Side-chain changes in a minibinder against a YtkA-like domain

The site posed a mixed chemical problem: a binder had to cover exposed methionine, isoleucine and tyrosine side chains while accommodating the acidic and basic groups beside them. This surface of strands and loops belonged to the target, a YtkA-like domain-containing protein from unclassified Candidatus Aminicenantes. All structures and binding outcomes described here were predicted, not measured.

Target sequence: MEIEVPGAGGKEVMKRAMAFLAAYCLLLGPASADKLELKKKAGEYEVGISIDRNPPVVGDNTLEVKITDAAGNPLENAKVLVNYYMPPMPRMAPMNYKEQAKFKKGRYVLEMSLIMAGPWIIILKITAGEKTTTAKFNFDAH

Starting binder, 72 residues: PPSPLELALEADMRRARRILRKQLRRELRAAANGEVATEEEASMSPEQARRRFQRQLDSYIGYLREQYAALQ

This is the structural model for those sequences.
Amino acid sequence: MEIEVPGAGGKEVMKRAMAFLAAYCLLLGPASADKLELKKKAGEYEVGISIDRNPPVVGDNTLEVKITDAAGNPLENAKVLVNYYMPPMPRMAPMNYKEQAKFKKGRYVLEMSLIMAGPWIIILKITAGEKTTTAKFNFDAH
Amino acid sequence: PPSPLELALEADMRRARRILRKQLRRELRAAANGEVATEEEASMSPEQARRRFQRQLDSYIGYLREQYAALQ
């Protein structure tokens, strides 16, 4: 009727369950693109963001911001302030972070550390000379 | 022994502490170097920053516990 389990405690059953779960995850395969890319117009600029995880994850993500003018030329020497936050939630302290992205090789780069899964909002404040432009993006982190 | 769900909760709490500590270290380093992003950051003492860190951590841990309780 029942197969006798040969002296295996919870360790053996747990090892099999963990191996099965790991194998199951591997069978899902890499179906998504390597990066999450979003873009939109903001004033006279075309603003794109790229996140090196797709979907973005709880923990560290690399955010890259590419800004081009109407002629398609990269906007250089701008100040790009990145504000990323979760929508307010009852009885939770605000999760709102601001940091200036650093210009590197035609892009503005920031390490974006996300504390929790769920909806996140990015507000970019782009200052070039006397002009300030904002762009807003949304994503879910996993 | 803890259940798989309890182990997952503990792992999430550890990760949250690590992430928030990293953010705190960035904030303190920026303030020490005079490289703050906003006027509010420029006026915040290290002790005020640590208290904000603790409040954020505590509220998120509470959220995690509620989410995991709902899964049982």

Initially, binder helix 1 lay against target I115, Y97 and the acidic pair D60 and E111, while helix 3 met the methionine-rich loops. Each candidate was made from the running best and compared with it. Mutations always refer to the binder.

1. K22Q and E66L replaced two charged residues: K22 had formed salt bridges with target D60 and E111, and E66 with target R91. Predicted binding was weaker. The binder could not be placed reliably, perhaps for want of those ion pairs, although neither mutation was tested alone.

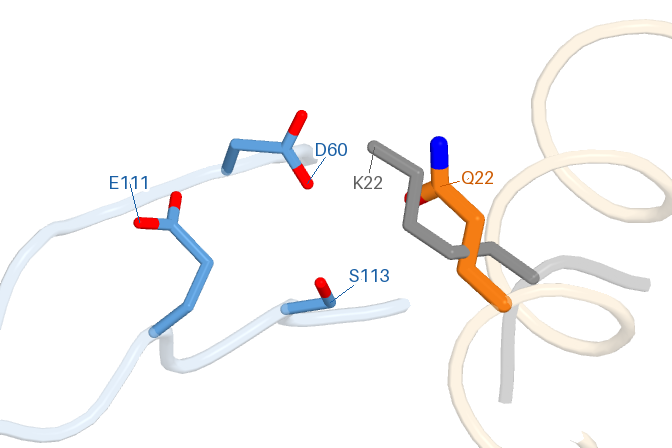
K22Q near target D60, E111 and S113, with the old side chain gray, the new one orange and target residues blue. Only one of the repeated predictions is pictured each time, with dashes for its possible hydrogen bonds; the text goes by what most predictions agree on, which may be fewer bonds.

2. Q56H and Y60H altered helix 3, where Q56 had hydrogen-bonded to the target's P94 backbone, and Y60 to its I115 backbone while covering I115 and M116. The prediction was essentially unchanged, and the starting design stayed. H56 touched target A93, and H60 still covered I115 and M116, suggesting that ring contacts could substitute for the two hydrogen bonds.

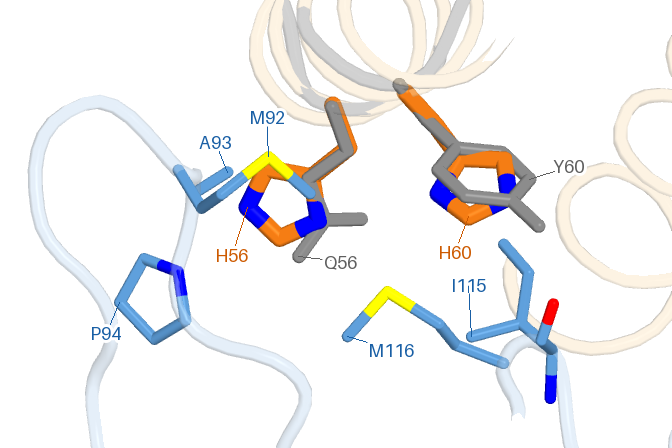
Q56H and Y60H with target M92, A93, P94, I115 and M116, the old binder superimposed on the new pose.

3. R55Y changed a residue that grazed target A93, and Y60P removed the ring lying on target I115 and M116. The candidate came out behind in the prediction, with no dependable binding pose. Proline, lacking a backbone NH, may have disrupted helix 3, though R55Y could also have contributed.

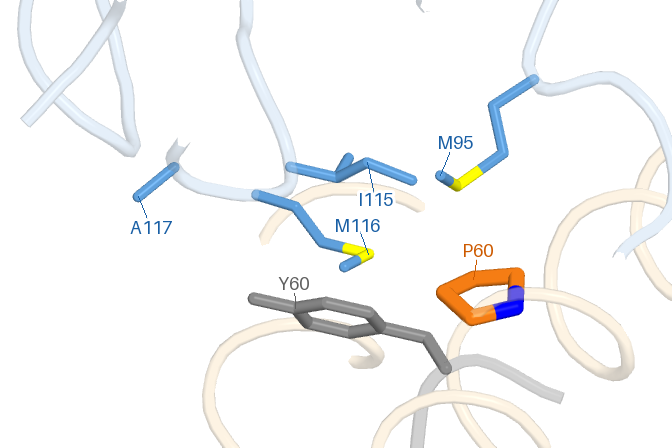
Y60P beside target M95, I115, M116 and A117.

4. M44E put an acid at a loop position with no persistent target contact. Predicted binding was stronger, and this became the running best. E44 also stayed off the target, but binder F53 and Q56 now rested against target Y97, with Q56 hydrogen-bonding to it. The benefit was presumably indirect, perhaps through the seating of helix 3.

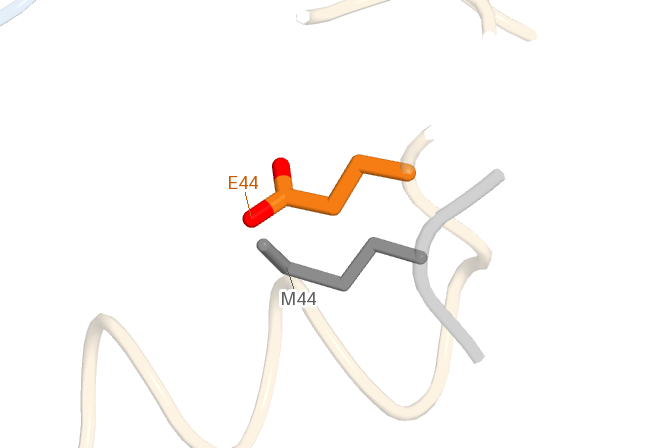
M44E, with no target residue near enough to draw.

5. S59L and E66W enlarged two helix 3 residues. S59 had touched target M92 and A93 and hydrogen-bonded to the A93 backbone, whereas E66 now only brushed target R91. The pair was far inferior by the score, and no reliable complex emerged. Leucine may have been too bulky for a spot suited to a small hydroxyl, but its effect was not isolated.

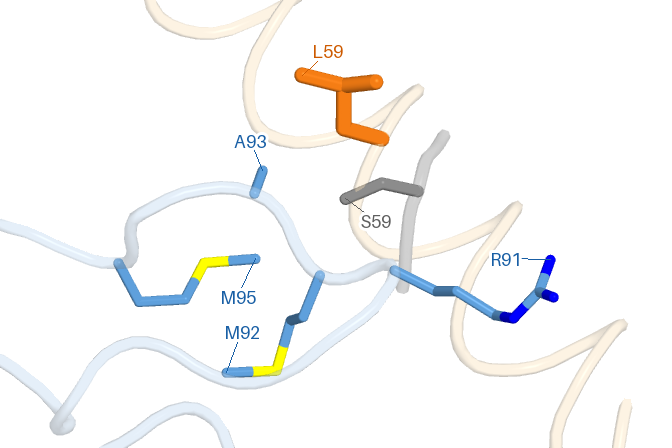
S59L among target R91, M92, A93 and M95.

6. A30L enlarged a helix 1 residue with no lasting target contact, and E41Q neutralized a helix 2 residue lying against target K98. Predicted binding was much stronger, and both mutations were carried forward. L30 leaned on target E99, as binder A37 now did, and Q41 hydrogen-bonded to the K98 backbone. The added nonpolar surface, the amide's ability to donate a hydrogen bond, or both could explain the gain.

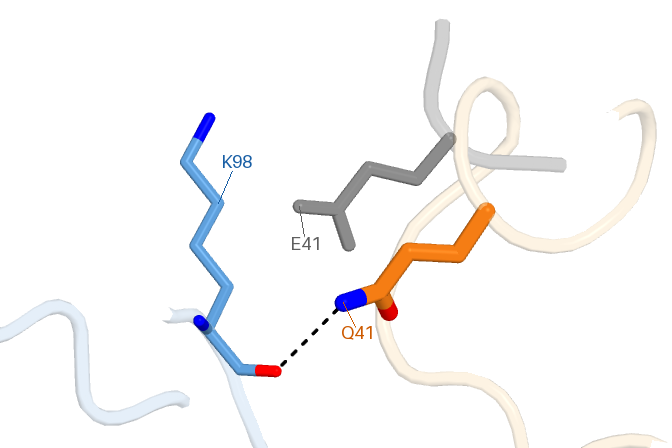
E41Q next to target K98.

7. Q56I removed a helix 3 amide that had hydrogen-bonded to the target's P94 backbone and Y97 while contacting M95 and Y97. It came out far behind in the prediction. I56 only skimmed target A93, P94 and Y97. Since histidine had been tolerated earlier, the position probably needed reach and polarity, which branched isoleucine lacked.

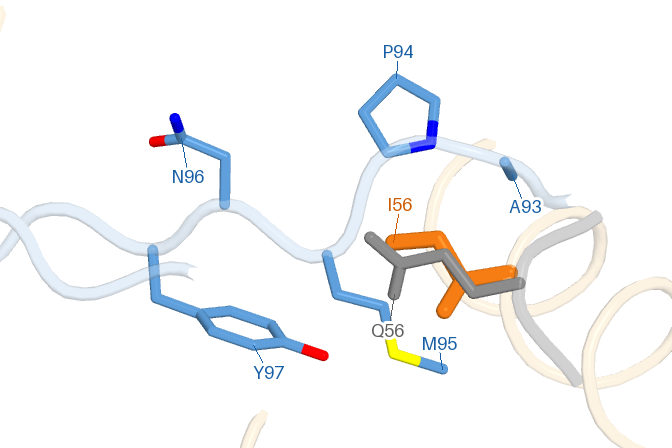
Q56I with target A93, P94, M95, N96 and Y97.

8. A37R replaced a loop alanine touching target E99, and Y60V shortened the residue covering target I115 and M116. The candidate was inferior by the score. R37 scarcely reached target K98, and V60 retained only M116. Either a poor fit in the loop or the uncovering of I115 could have been responsible.

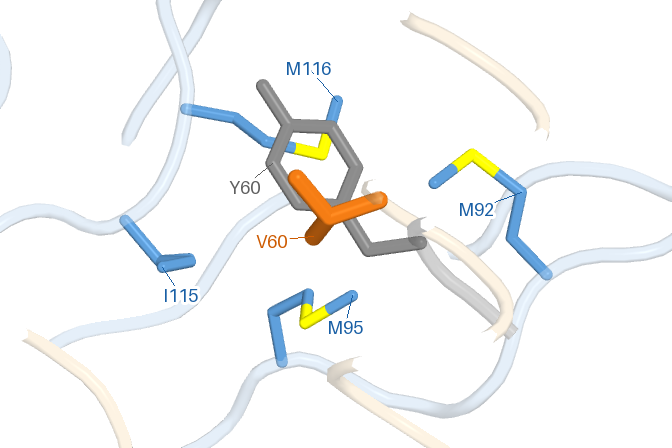
Y60V near target M92, M95, I115 and M116.

9. A37V alone added two methyl groups to the same alanine beside target E99. Predicted binding was much weaker. V37 met target L81 and K98 instead, suggesting that even modest extra bulk changed how the loop sat against the strands.

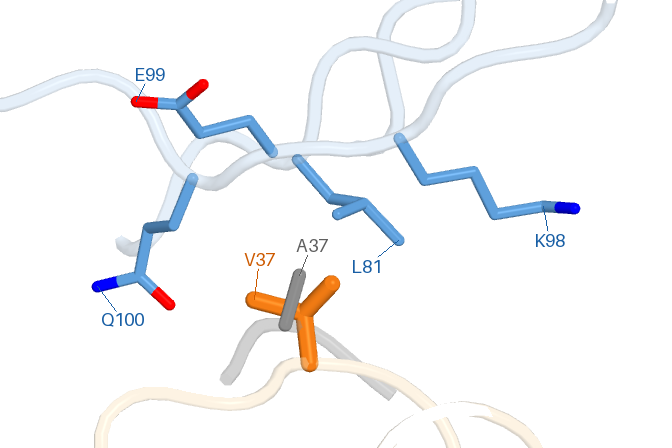
A37V beside target L81, K98, E99 and Q100.

10. R26S removed a helix 1 arginine paired with target E99 and E111, and Y60E put an acid in place of the ring on target I115 and M116. The result was far inferior by the score. S26 touched E99 and hydrogen-bonded to the target's K98 backbone, E60 kept only I115, and binder K22 lost its bridge to target D60. Lost ion pairs and a charge against nonpolar surface were both plausible costs.

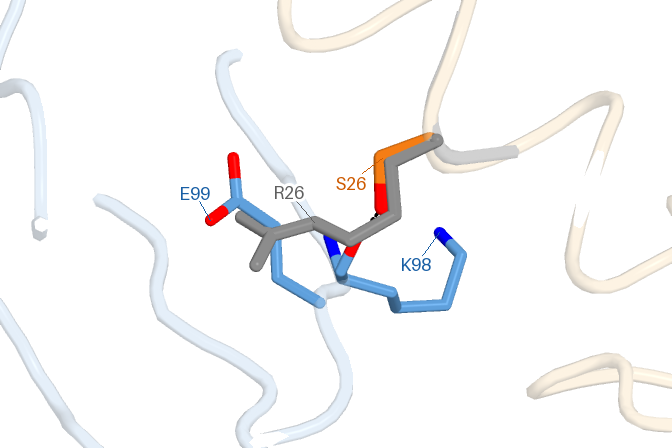
R26S with target K98 and E99, the old binder superimposed on the new pose.

11. R55M removed the charge from the helix 3 residue that grazed target A93. It came out about level in the prediction and was not adopted. M55 touched A93 just as lightly, and binder T38 gained contact with target L81. The positive charge appeared dispensable.

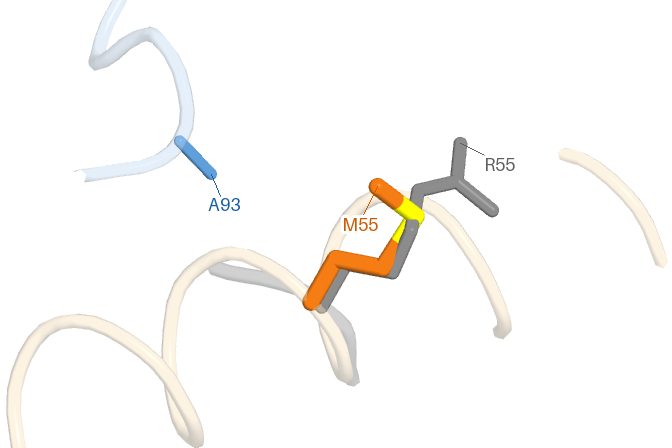
R55M near target A93.

12. L30R placed a positive charge where leucine had leaned on target E99. Predicted binding was much weaker, even though R30 formed a salt bridge with E99. Binder F53 lost its contact with target Y97, and Q56 its hydrogen bond to that residue. The new ion pair apparently could not repay the disturbance elsewhere.

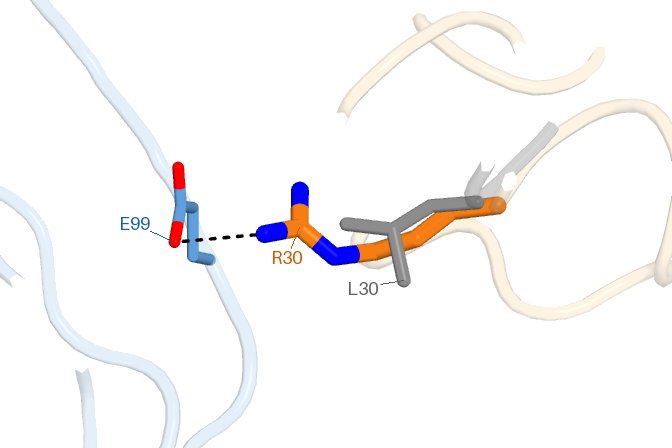
L30R next to target E99.

13. L20M and L30M exchanged two helix 1 leucines, which had touched target I115 and E99 respectively. This candidate fell far behind in the prediction. Both methionines kept those partners, but binder Q23, F53 and Q56 each lost an interaction with target Y97. Leucine's more compact shape may have seated the helices better, at one position or both.

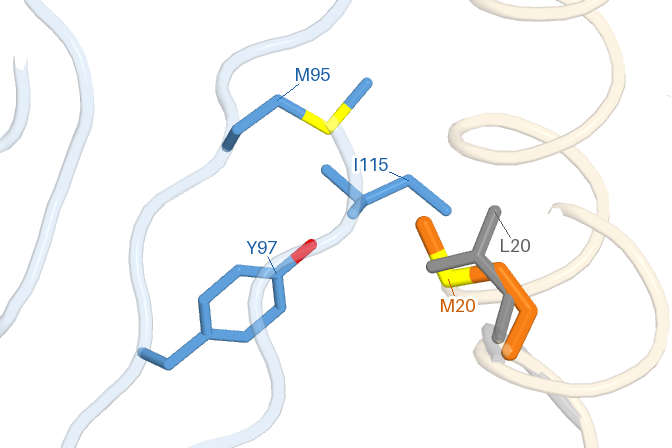
L20M among target M95, Y97 and I115.

14. A16G in helix 1 and A49I in helix 3 changed two alanines, neither in steady contact with the target. The pair was superior by the score and entered the running best. G16 lay at the edge of contact with target I115, and I49 stayed off the interface. The contacts did not explain the gain.

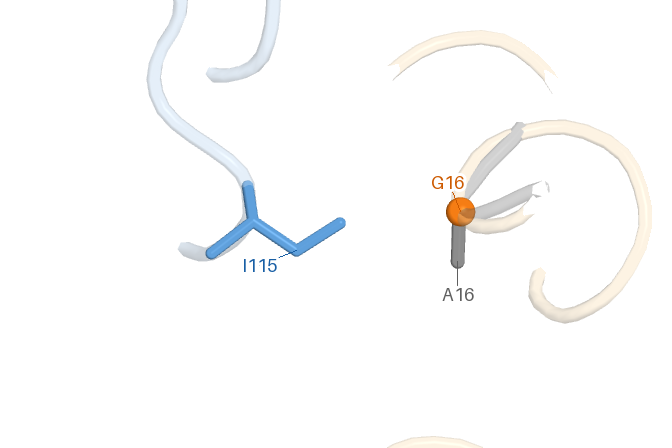
A16G near target I115.

15. R15Y changed a helix 1 residue resting on target V58, and Y63V removed a helix 3 ring nestled among target M89, M92 and M116. Predicted binding was weaker. Y15 kept its contact and added a hydrogen bond to the V58 backbone, but V63 reached only M92. Uncovering the methionines seemed the likelier cause, though the mutations were not separated.

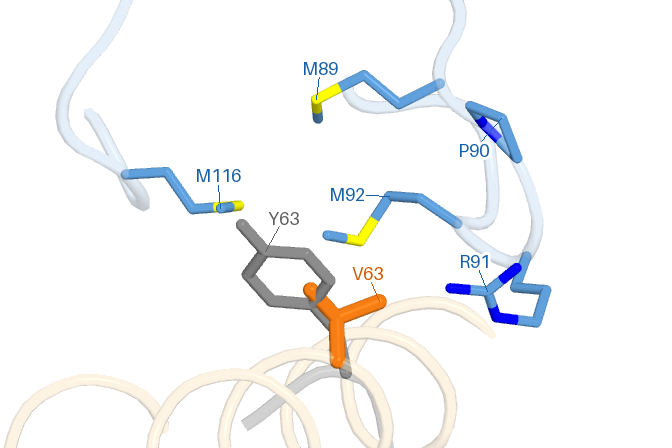
Y63V with target M89, P90, R91, M92 and M116.

16. A31K in helix 1 and R65D in helix 3 altered the charge at positions with no regular target partner. Predicted binding was about the same, and the running best stood. Neither new residue engaged the target, which probably accounted for the tolerance.

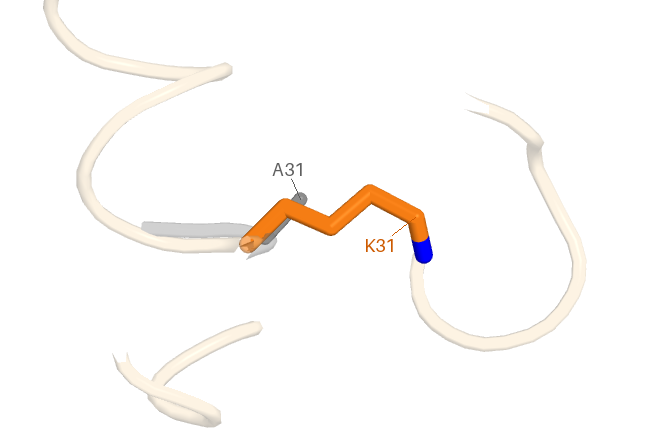
A31K, with no target residue close enough to show.

17. R55A truncated the arginine that lightly touched target A93. It came out behind in the prediction. A55 remained marginal to A93, while binder L30 and A37 both lost contact with target E99. Because methionine had been tolerated, a long side chain here may have supported the pose indirectly.

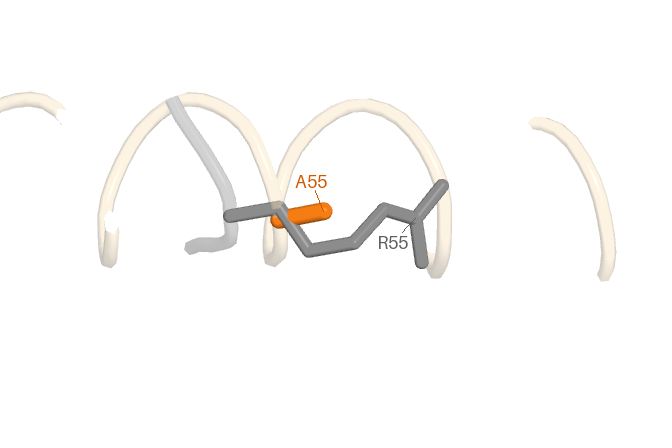
R55A, with no target residue within drawing range.

Candidate 14 was the best design overall, carrying A16G, A30L, E41Q, M44E and A49I. Its predicted binding was much stronger than that of the starting design, and its interface was modelled with confidence.

Final binder: PPSPLELALEADMRRGRRILRKQLRRELRLAANGEVATEEQASESPEQIRRRFQRQLDSYIGYLREQYAALQ

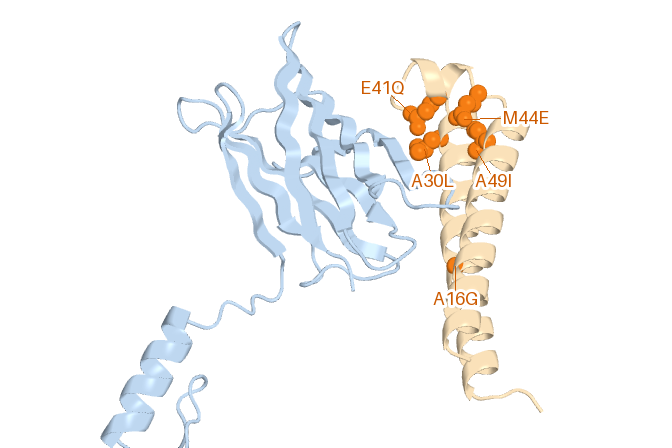
The final complex, with the target pale blue, the binder pale orange and side chains that differ from the start as orange spheres.

On helix 3, the predictions favored rings at binder positions 60 and 63 over target I115 and the methionines, and a small serine at 59 against the target's A93 backbone, although this evidence came from paired mutations. Glutamine suited position 56, linking the target's P94 backbone and Y97. Contacts from binder F53 and Q56 to Y97 appeared with one improvement and eroded in several large setbacks.

On helix 1, the favored design laid I19 and L20 on target I115, paired K22 and R26 with the target's acids, and set L30 against target E99. It also had a small alanine at 37, an amide at 41 for the target's K98 backbone, glutamate at 44 and a long side chain at 55. The predictions argued against extra bulk at 37, isoleucine at 56, alanine at 55 and arginine at 30, where an added salt bridge still left predicted binding much weaker.